The starting design was a 67-residue helical minibinder directed against adenine phosphoribosyltransferase from a Euryarchaeota archaeon.

Target sequence: MDALSRLRESLSKAPVMWKGDYPYFIHPITDGVPRLEPEILSAVLQLSSKLVEWENIDLVLGIEAMGLPLCAPLSIEASKPLVVARKRSYGLDGEVVIDQTTGYSKGEMYLNDISKDERILILDDVLSTGGTIRSVIDGVKRAGATVVQVITVIEKGPGLAVLQKEMPDIKFDSLIKVEMDGSNITIMD

Starting binder: MTPVELLRERHRRMDDPSELINVGYAAAGDPELRPVAIDILELAKNLSDDSQERDAAEHFIEKARAQ

The two are predicted to dock like this:
Amino acid sequence: MDALSRLRESLSKAPVMWKGDYPYFIHPITDGVPRLEPEILSAVLQLSSKLVEWENIDLVLGIEAMGLPLCAPLSIEASKPLVVARKRSYGLDGEVVIDQTTGYSKGEMYLNDISKDERILILDDVLSTGGTIRSVIDGVKRAGATVVQVITVIEKGPGLAVLQKEMPDIKFDSLIKVEMDGSNITIMD
Amino acid sequence: MTPVELLRERHRRMDDPSELINVGYAAAGDPELRPVAIDILELAKNLSDDSQERDAAEHFIEKARAQ
């Protein structure tokens, strides 16, 4: 079974839960439960790596929490450093606060150790509305660097298309696009 | 203390995004509480380290603002 078919089969089995009219699925890639099998992680890495011209990337950026299991092995495989968008401030010189829409200081994310003109790949687990990705891209820009590509394992909803239209200079890719209806996950082509 | 004031006071001490979403989602159904419900959902979005949970909060914010 090839990498894409393996990932699609795994996702099609994921339970669906609802909070109000918003559907969740529970999958090892997005939730860390049930256990993340190495074959599924390897499929994600193989498919993601094929989309990247690595000579154009200086740095891999992962977003806490479930972007990190994806980015850590990718960093090793590609021999690129990893930086993390964390919910914790360290107060280091050059630290960037990823702004909130409400003016609350609680729950902000922080970027550290991003140098001017670095070219950044973001790999994240799931994108729906795209709000978090937009905020991280803005934070990277405020650090003087550039996000050149965003890869999400799972695209659910319209956010990726909206972001691509808004930011035509960034390459947005997804490995699998899904739609959700009742208890069903439909994998789109 | 009014229900609006009480809700504003209470949510500032909460730190569980799932709980905040439940409160914000329920409160958004009442036009008087809707502005504070949006604030609660924004806080949940900021606090959550789960991509689908942040997206759910944003979905509910958009829905509340469309009312």
């Amino acid at each position: 079974m090839d990498a894409l078919s393996r990932l699609r089969e795994s996702l099609s089995k994921a339970p669906v839960m609802w909070k109000g009219d918003y559907p969740y699925f529970i999958h090892p890639i997005t939730d860390g439960v049930p256990r993340l099998e190495p074959e599924i992680l390897s499929a994600v890495l193989q498919l993601s790596s094929k989309l990247v011209e690595w000579e154009n990337i200086d740095l891999v950026l992962g977003i806490e929490a479930m972007g990190l299991p994806l980015c850590a092995p990718l960093s090793i495989e590609a021999s690129k450093p990893l930086v993390v968008a964390r919910k914790r401030s360290y107060g280091l010189d050059g630290e960037v606060v990823i702004d909130q829409t409400t003016g609350y200081s609680k729950g902000e994310m922080y970027l550290n150790d991003i140098s001017k003109d670095e070219r950044i790949l973001i790999l994240d687990d799931v994108l729906s509305t795209g709000g978090t990705i937009r905020s991280v891209i803005d934070g990277v820009k405020r650090a003087g660097a550039t996000v050149v590509q965003v890869i999400t394992v799972i695209e659910k909803g319209p956010g990726l298309a909206v972001l691509q239209k808004e930011m035509p200079d960034i390459k947005f890719d997804s490995l699998i696009k899904v739609e959700m209806d009742g208890s069903n996950i439909t994998i789109m082509d | 203390m009014t229900p609006v004031e009480l809700l504003r006071e209470r949510h500032r001490r909460m730190d569980d995004p799932s709980e905040l979403i439940n409160v914000g989602y329920a409160a958004a159904g009442d036009p008087e509480l809707r502005p504070v419900a949006i604030d609660i959902l924004e806080l949940a979005k900021n606090l959550s380290d789960d991509s689908q949970e942040r997206d759910a909060a944003e979905h509910f914010i958009e829905k509340a603002r469309a009312q």

The binder's fourth helix lay along target residues 19–25 and 125–132, while its third helix and the following loop met target Glu64, Ala65, Lys87 and the loop around Tyr104. Its second helix touched target Lys19 and Gly20. All structures and outcomes here were computed by a structure prediction model, and none was measured. Each round began from the best design so far, called the parent.

## Round 1: S18A/H59W

Binder Ser18 grazed target Lys19, and His59, in the fourth helix, hydrogen-bonded to target Asp21 and rested against Tyr22. Together, S18A/H59W had a neutral predicted effect, and the parent was retained. Ala18 still only grazed Lys19. Trp59 kept Tyr22 and reached target Thr129, perhaps offsetting the lost hydrogen bond and other contacts lost at Lys19 and Lys106.

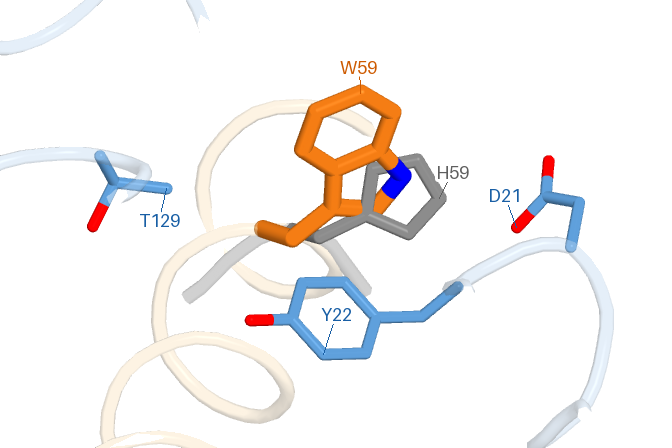
H59W beside target Asp21, Tyr22 and Thr129, with the old side chain gray, the new one orange and target residues blue. Dashes in these pictures mark polar contacts in a single prediction; the text counts only contacts that most of the models share.

## Round 2: H59F

H59F alone replaced the same histidine, the partner of target Asp21 and Tyr22. The model found binding about as likely as before, so His59 stayed. Phenylalanine touched only Tyr22, suggesting that ring contact mattered more here than the hydrogen bond.

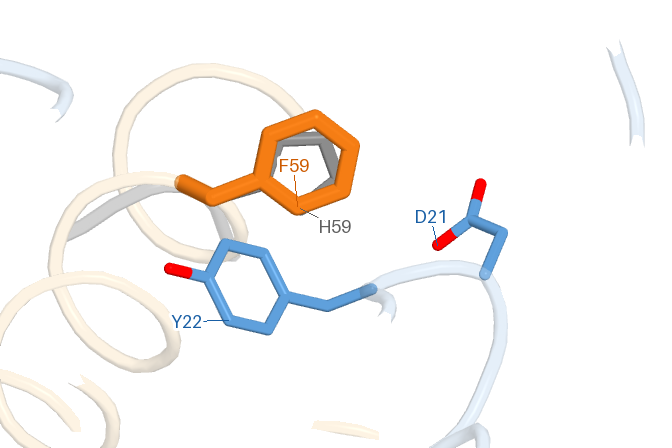
H59F with target Asp21 and Tyr22.

## Round 3: D39V/D55V

Binder Asp39, in the third helix, brushed target Tyr104, while Asp55, in the fourth, hydrogen-bonded to Thr129 and the Ser128 backbone. D39V/D55V was predicted to destabilize the complex and was dropped. The model could no longer place the binder reliably. Valine cannot accept Asp55's hydrogen bonds, a plausible cause, although neither replacement was tested alone.

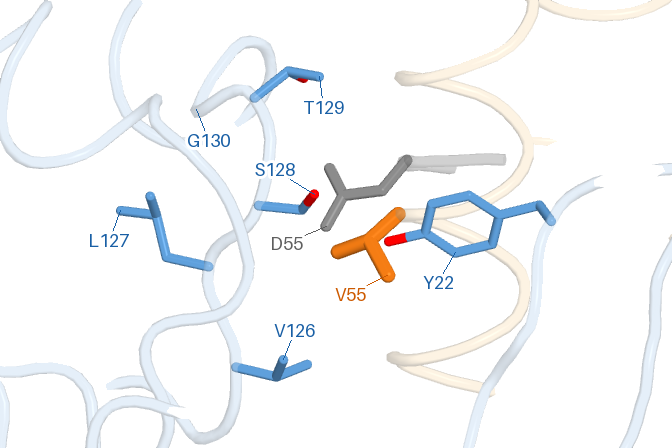
D55V with target Tyr22 and the Val126–Gly130 loop.

## Round 4: L43F

Binder Leu43, in the third helix, leaned against target Tyr104 and Lys106. With L43F, predicted stability was essentially unchanged, and the parent stood. Phenylalanine met the same residues, so its larger ring apparently found nothing more to grip.

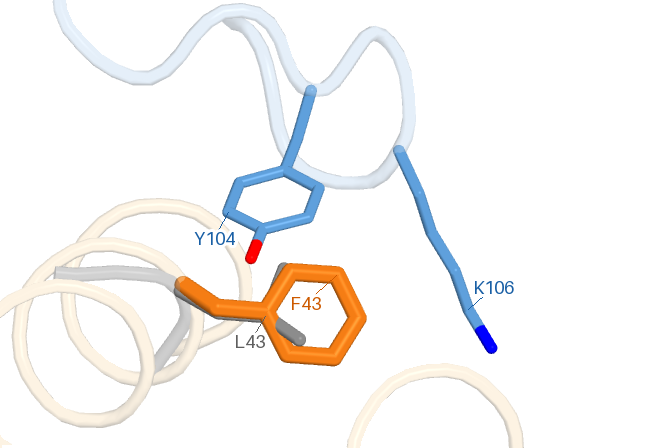
L43F with target Tyr104 and Lys106.

## Round 5: E42Y

The neighboring binder residue, Glu42, made only glancing contact with target Thr101. E42Y was predicted to stabilize the complex, and this design became the parent. Tyrosine settled against Thr101, probably because a broad ring covers threonine better than a flexible carboxylate side chain does. Farther away, binder Arg54 gained a hydrogen bond to the target's Glu64 backbone.

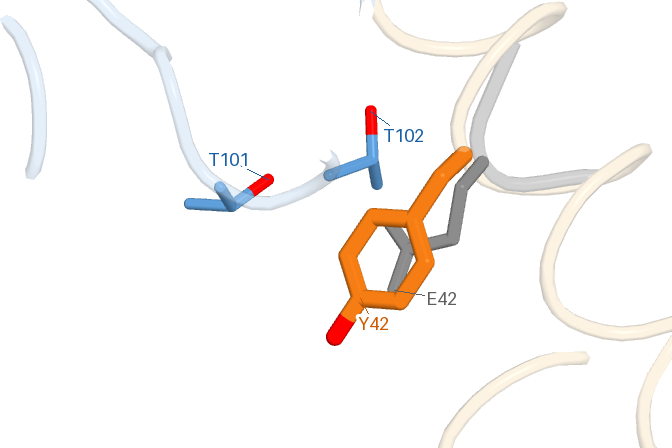
E42Y with target Thr101 and Thr102.

## Round 6: D49L

Binder Asp49, in the loop before the fourth helix, sat near the like charge of target Glu64 and shared a backbone hydrogen bond with Ala65. The predicted effect of D49L was negligible, and it was not kept. Leucine preserved that bond and touched Glu64 and Lys87. Any relief of repulsion may have been offset by losses elsewhere, including Arg54's new hydrogen bond.

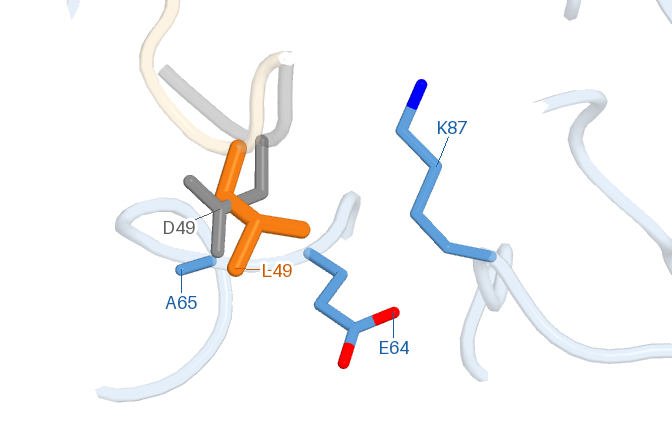
D49L with target Glu64, Ala65 and Lys87.

## Round 7: Q52K/D55E

Binder Gln52, in the fourth helix, lay against target Tyr24, Phe25 and Val126 and hydrogen-bonded to Lys156 and the Phe25 backbone. Asp55 held target Ser128 and Thr129. By the model, Q52K/D55E made binding less likely, and the pair was discarded. Lys52 traded the glutamine's hydrogen bonds for one to target Thr30 and a salt bridge with Asp31, while Glu55 extended its bonding to Gly130. The new bonds may not have compensated for the old, but the individual effects remained unresolved.

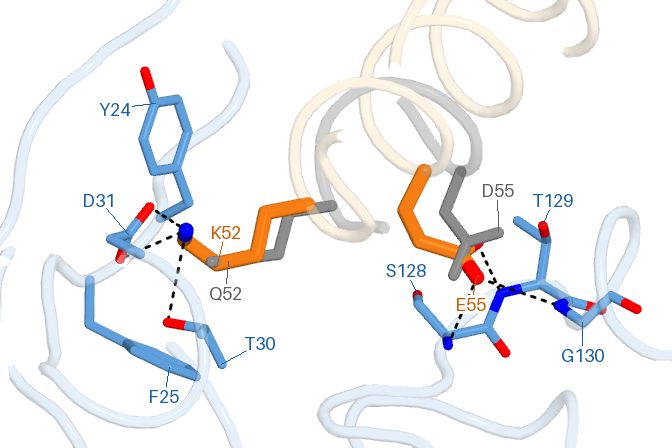
Q52K/D55E with target Tyr24, Phe25, Thr30, Asp31 and Ser128–Gly130.

## Round 8: L43V

In this parent, binder Leu43 only skimmed target Tyr104 and Lys106. L43V neither raised nor lowered predicted stability appreciably, so leucine remained. Valine retained a faint contact with Tyr104. With larger and smaller side chains both tolerated, the position appeared undemanding.

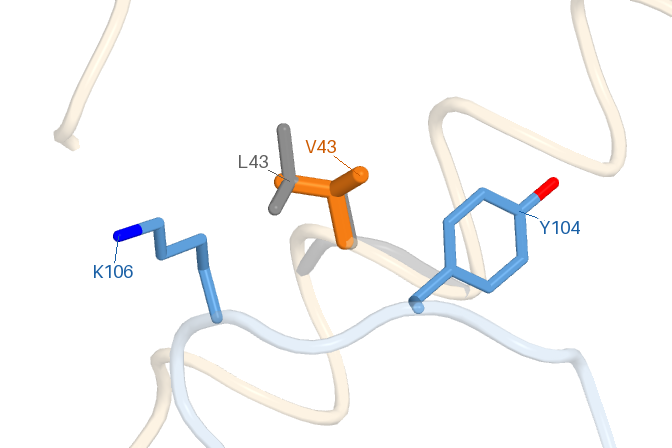
L43V with target Tyr104 and Lys106.

## Round 9: S48A

Binder Ser48, just after the third helix, hydrogen-bonded to target Lys87 through its backbone. The predicted effect of S48A was negative, and serine was retained. Alanine kept the bond, and neighboring residues even gained interactions with Lys87, so the contacts offered no clear explanation. The serine hydroxyl may have helped shape the binder's own loop.

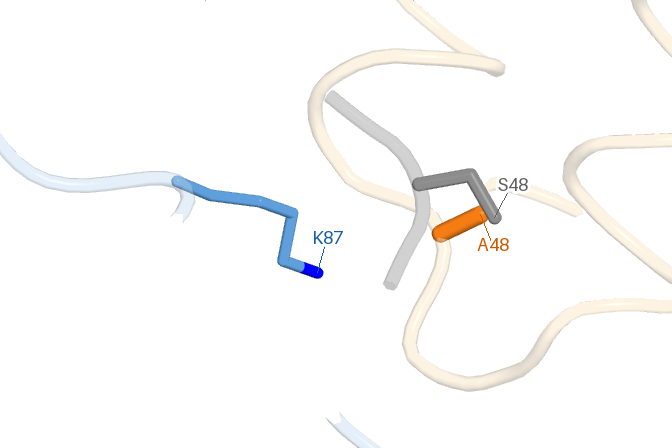
S48A with target Lys87.

## Round 10: D15Y

Binder Asp15, in the loop after the first helix, lay just within reach of target Lys106. D15Y was predicted to destabilize the complex and went no further. Tyrosine found no lasting partner, and binder Tyr42 and Arg54 lost their contacts with Thr101 and Glu64. A weak attraction to the lysine may also have been lost.

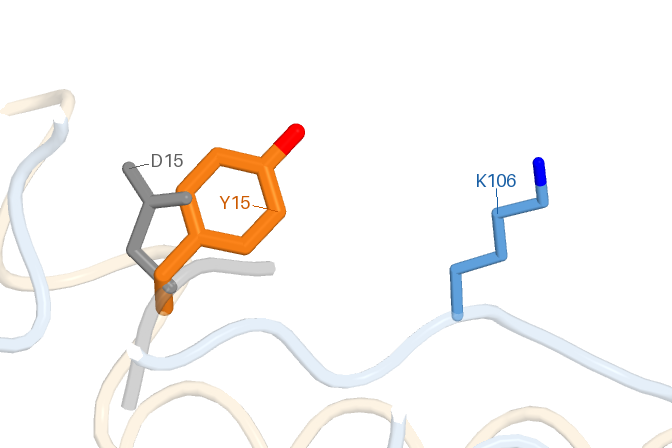
D15Y with target Lys106.

## Round 11: F60H

Binder Phe60, in the fourth helix, rested on target Lys19 and Tyr22. F60H had a large positive predicted effect and was carried forward with Tyr42. Histidine hydrogen-bonded to the Lys19 backbone and fitted against Gly20 and Asp21, while binder Asn22 switched its hydrogen bond from Lys19 to the Gly20 backbone. This target turn probably suited a small ring able to bond with exposed backbone, which phenylalanine cannot do.

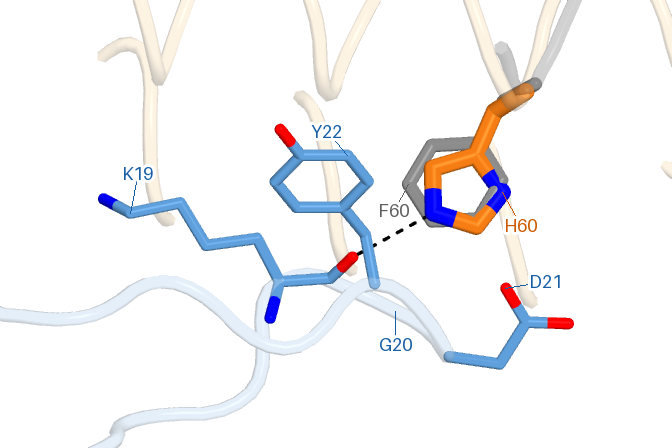
F60H with target Lys19, Gly20, Asp21 and Tyr22.

## Round 12: A56P/H60L

Binder Ala56 touched target Tyr22, one helical turn from His60 and its hold on Lys19–Asp21. With A56P/H60L, the model judged binding far less likely, and the parent was kept. Pro56 contacted Lys19 and Tyr22, but Leu60 scarcely reached the turn, and Asn22 lost its bond to Gly20. Either the missing histidine or a proline distorting the helix could have been responsible.

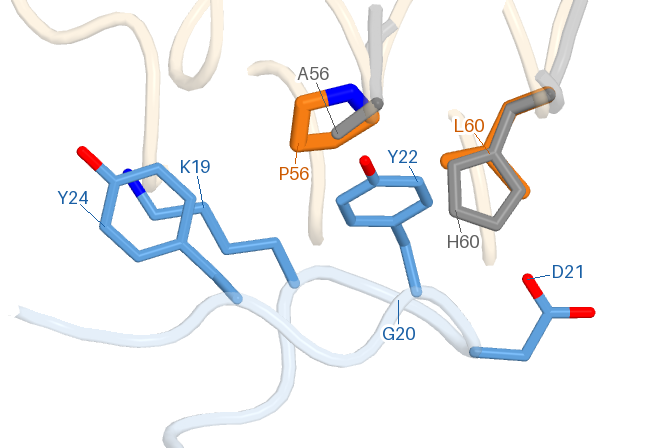
A56P/H60L with target Lys19–Tyr22 and Tyr24.

## Round 13: D39A/Y42E

Binder Asp39 now lay against target Tyr104, and Tyr42 against Thr102. D39A/Y42E was predicted to destabilize the complex greatly and was rejected. Both new residues kept those partners, but the binder's second helix lost contacts with target Lys19–Asp21. Undoing the tyrosine probably contributed, given round 5, although Ala39 may have shared the cost.

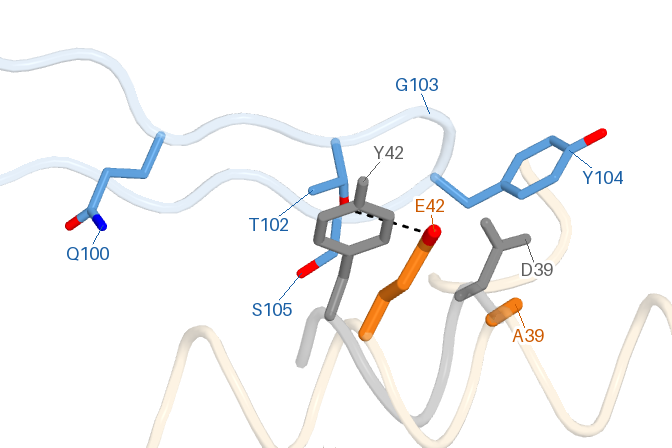
D39A/Y42E with target Gln100 and Thr102–Ser105.

## Round 14: Q52E

Binder Gln52 nestled among target Tyr22, Tyr24 and Phe25, bonding to Lys156 and the Phe25 backbone. The predicted effect of Q52E was negative, so glutamine stayed. Glutamate kept the aromatic contacts and backbone bond and formed a salt bridge with Lys156, but lay near target Asp31. Flanked by opposite charges, this site seemed better suited to a neutral amide.

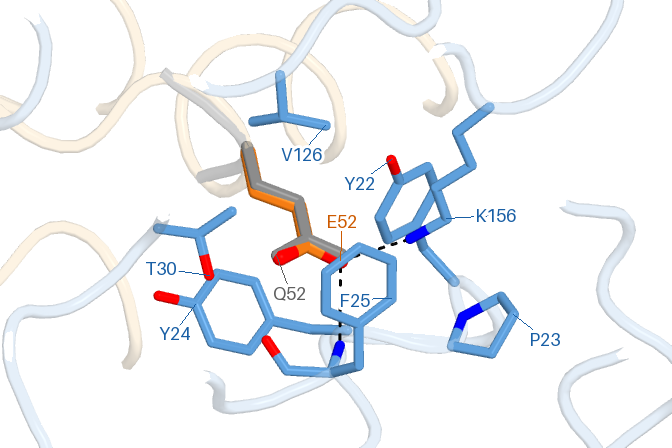
Q52E with target Tyr22–Phe25, Thr30, Val126 and Lys156.

## Round 15: N22D/Y42H

Binder Asn22, in the second helix, hydrogen-bonded to the target's Gly20 backbone, and Tyr42 touched Thr102. N22D/Y42H made binding much less likely by the model and was abandoned. Asp22 exchanged the backbone bond for a salt bridge with Lys19, and His42 met Thr101. The loss of an amide donor, the smaller ring, or both may have mattered.

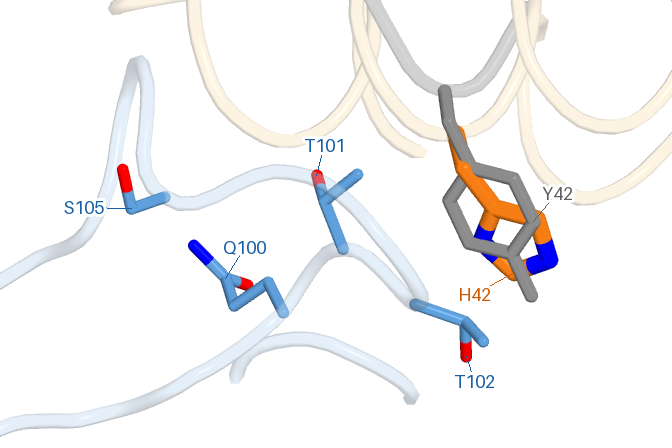
Y42H with target Gln100, Thr101, Thr102 and Ser105.

## Round 16: L6A/I38L

Binder Leu6 and Ile38, in the first and third helices, had no persistent contact with the target. L6A/I38L was predicted to stabilize the complex and was adopted. Neither new residue engaged the target, though binder Asn46 gained a hydrogen bond to Thr101. A shift in the binder's own helices was possible, but the contacts did not establish a cause.

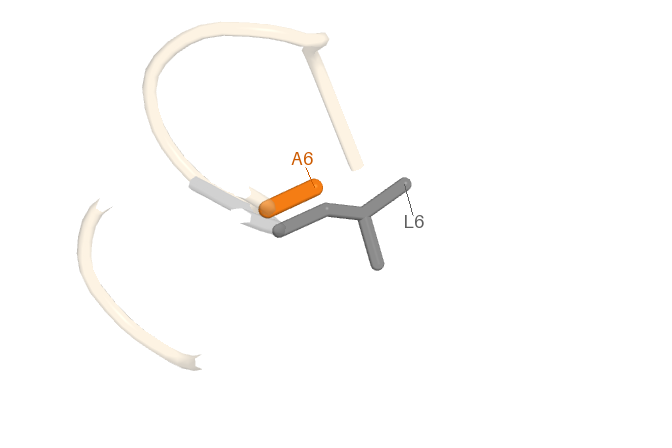
L6A, with no target residue close enough to be drawn.

## The final design and the target's preferences

The best design carried L6A/I38L/E42Y/F60H. Its interface was modelled with confidence, and it was predicted to be far more likely to bind than the starting design.

Final binder: MTPVEALRERHRRMDDPSELINVGYAAAGDPELRPVALDILYLAKNLSDDSQERDAAEHHIEKARAQ

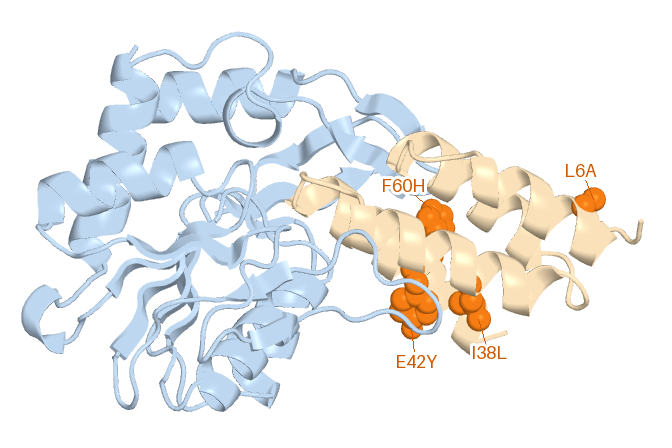
The final complex, with the target pale blue, the binder pale orange and the replaced side chains as orange spheres.

The predictions favored polar side chains that reach the target's backbone: His60 and Asn22 at the Lys19–Asp21 turn, Gln52 at Phe25, and Asp55 at Ser128–Gly130. The evidence was firmest for a hydrogen-bonding ring at binder position 60 and a neutral amide at 52, since Asn22 and Asp55 were changed only in pairs. The model also preferred tyrosine at 42 against target Thr101 and Thr102, serine at 48 in the loop facing Lys87, aspartate over tyrosine at 15, and Ala6 with Leu38 away from the interface. Binder positions 43, 49 and 59 tolerated the hydrophobic replacements tried, without gain.

The predictions argued against charge at 52 and against giving up backbone hydrogen bonds for salt bridges or nonpolar side chains. Proline within the fourth helix was also suspect, though it was never tested alone.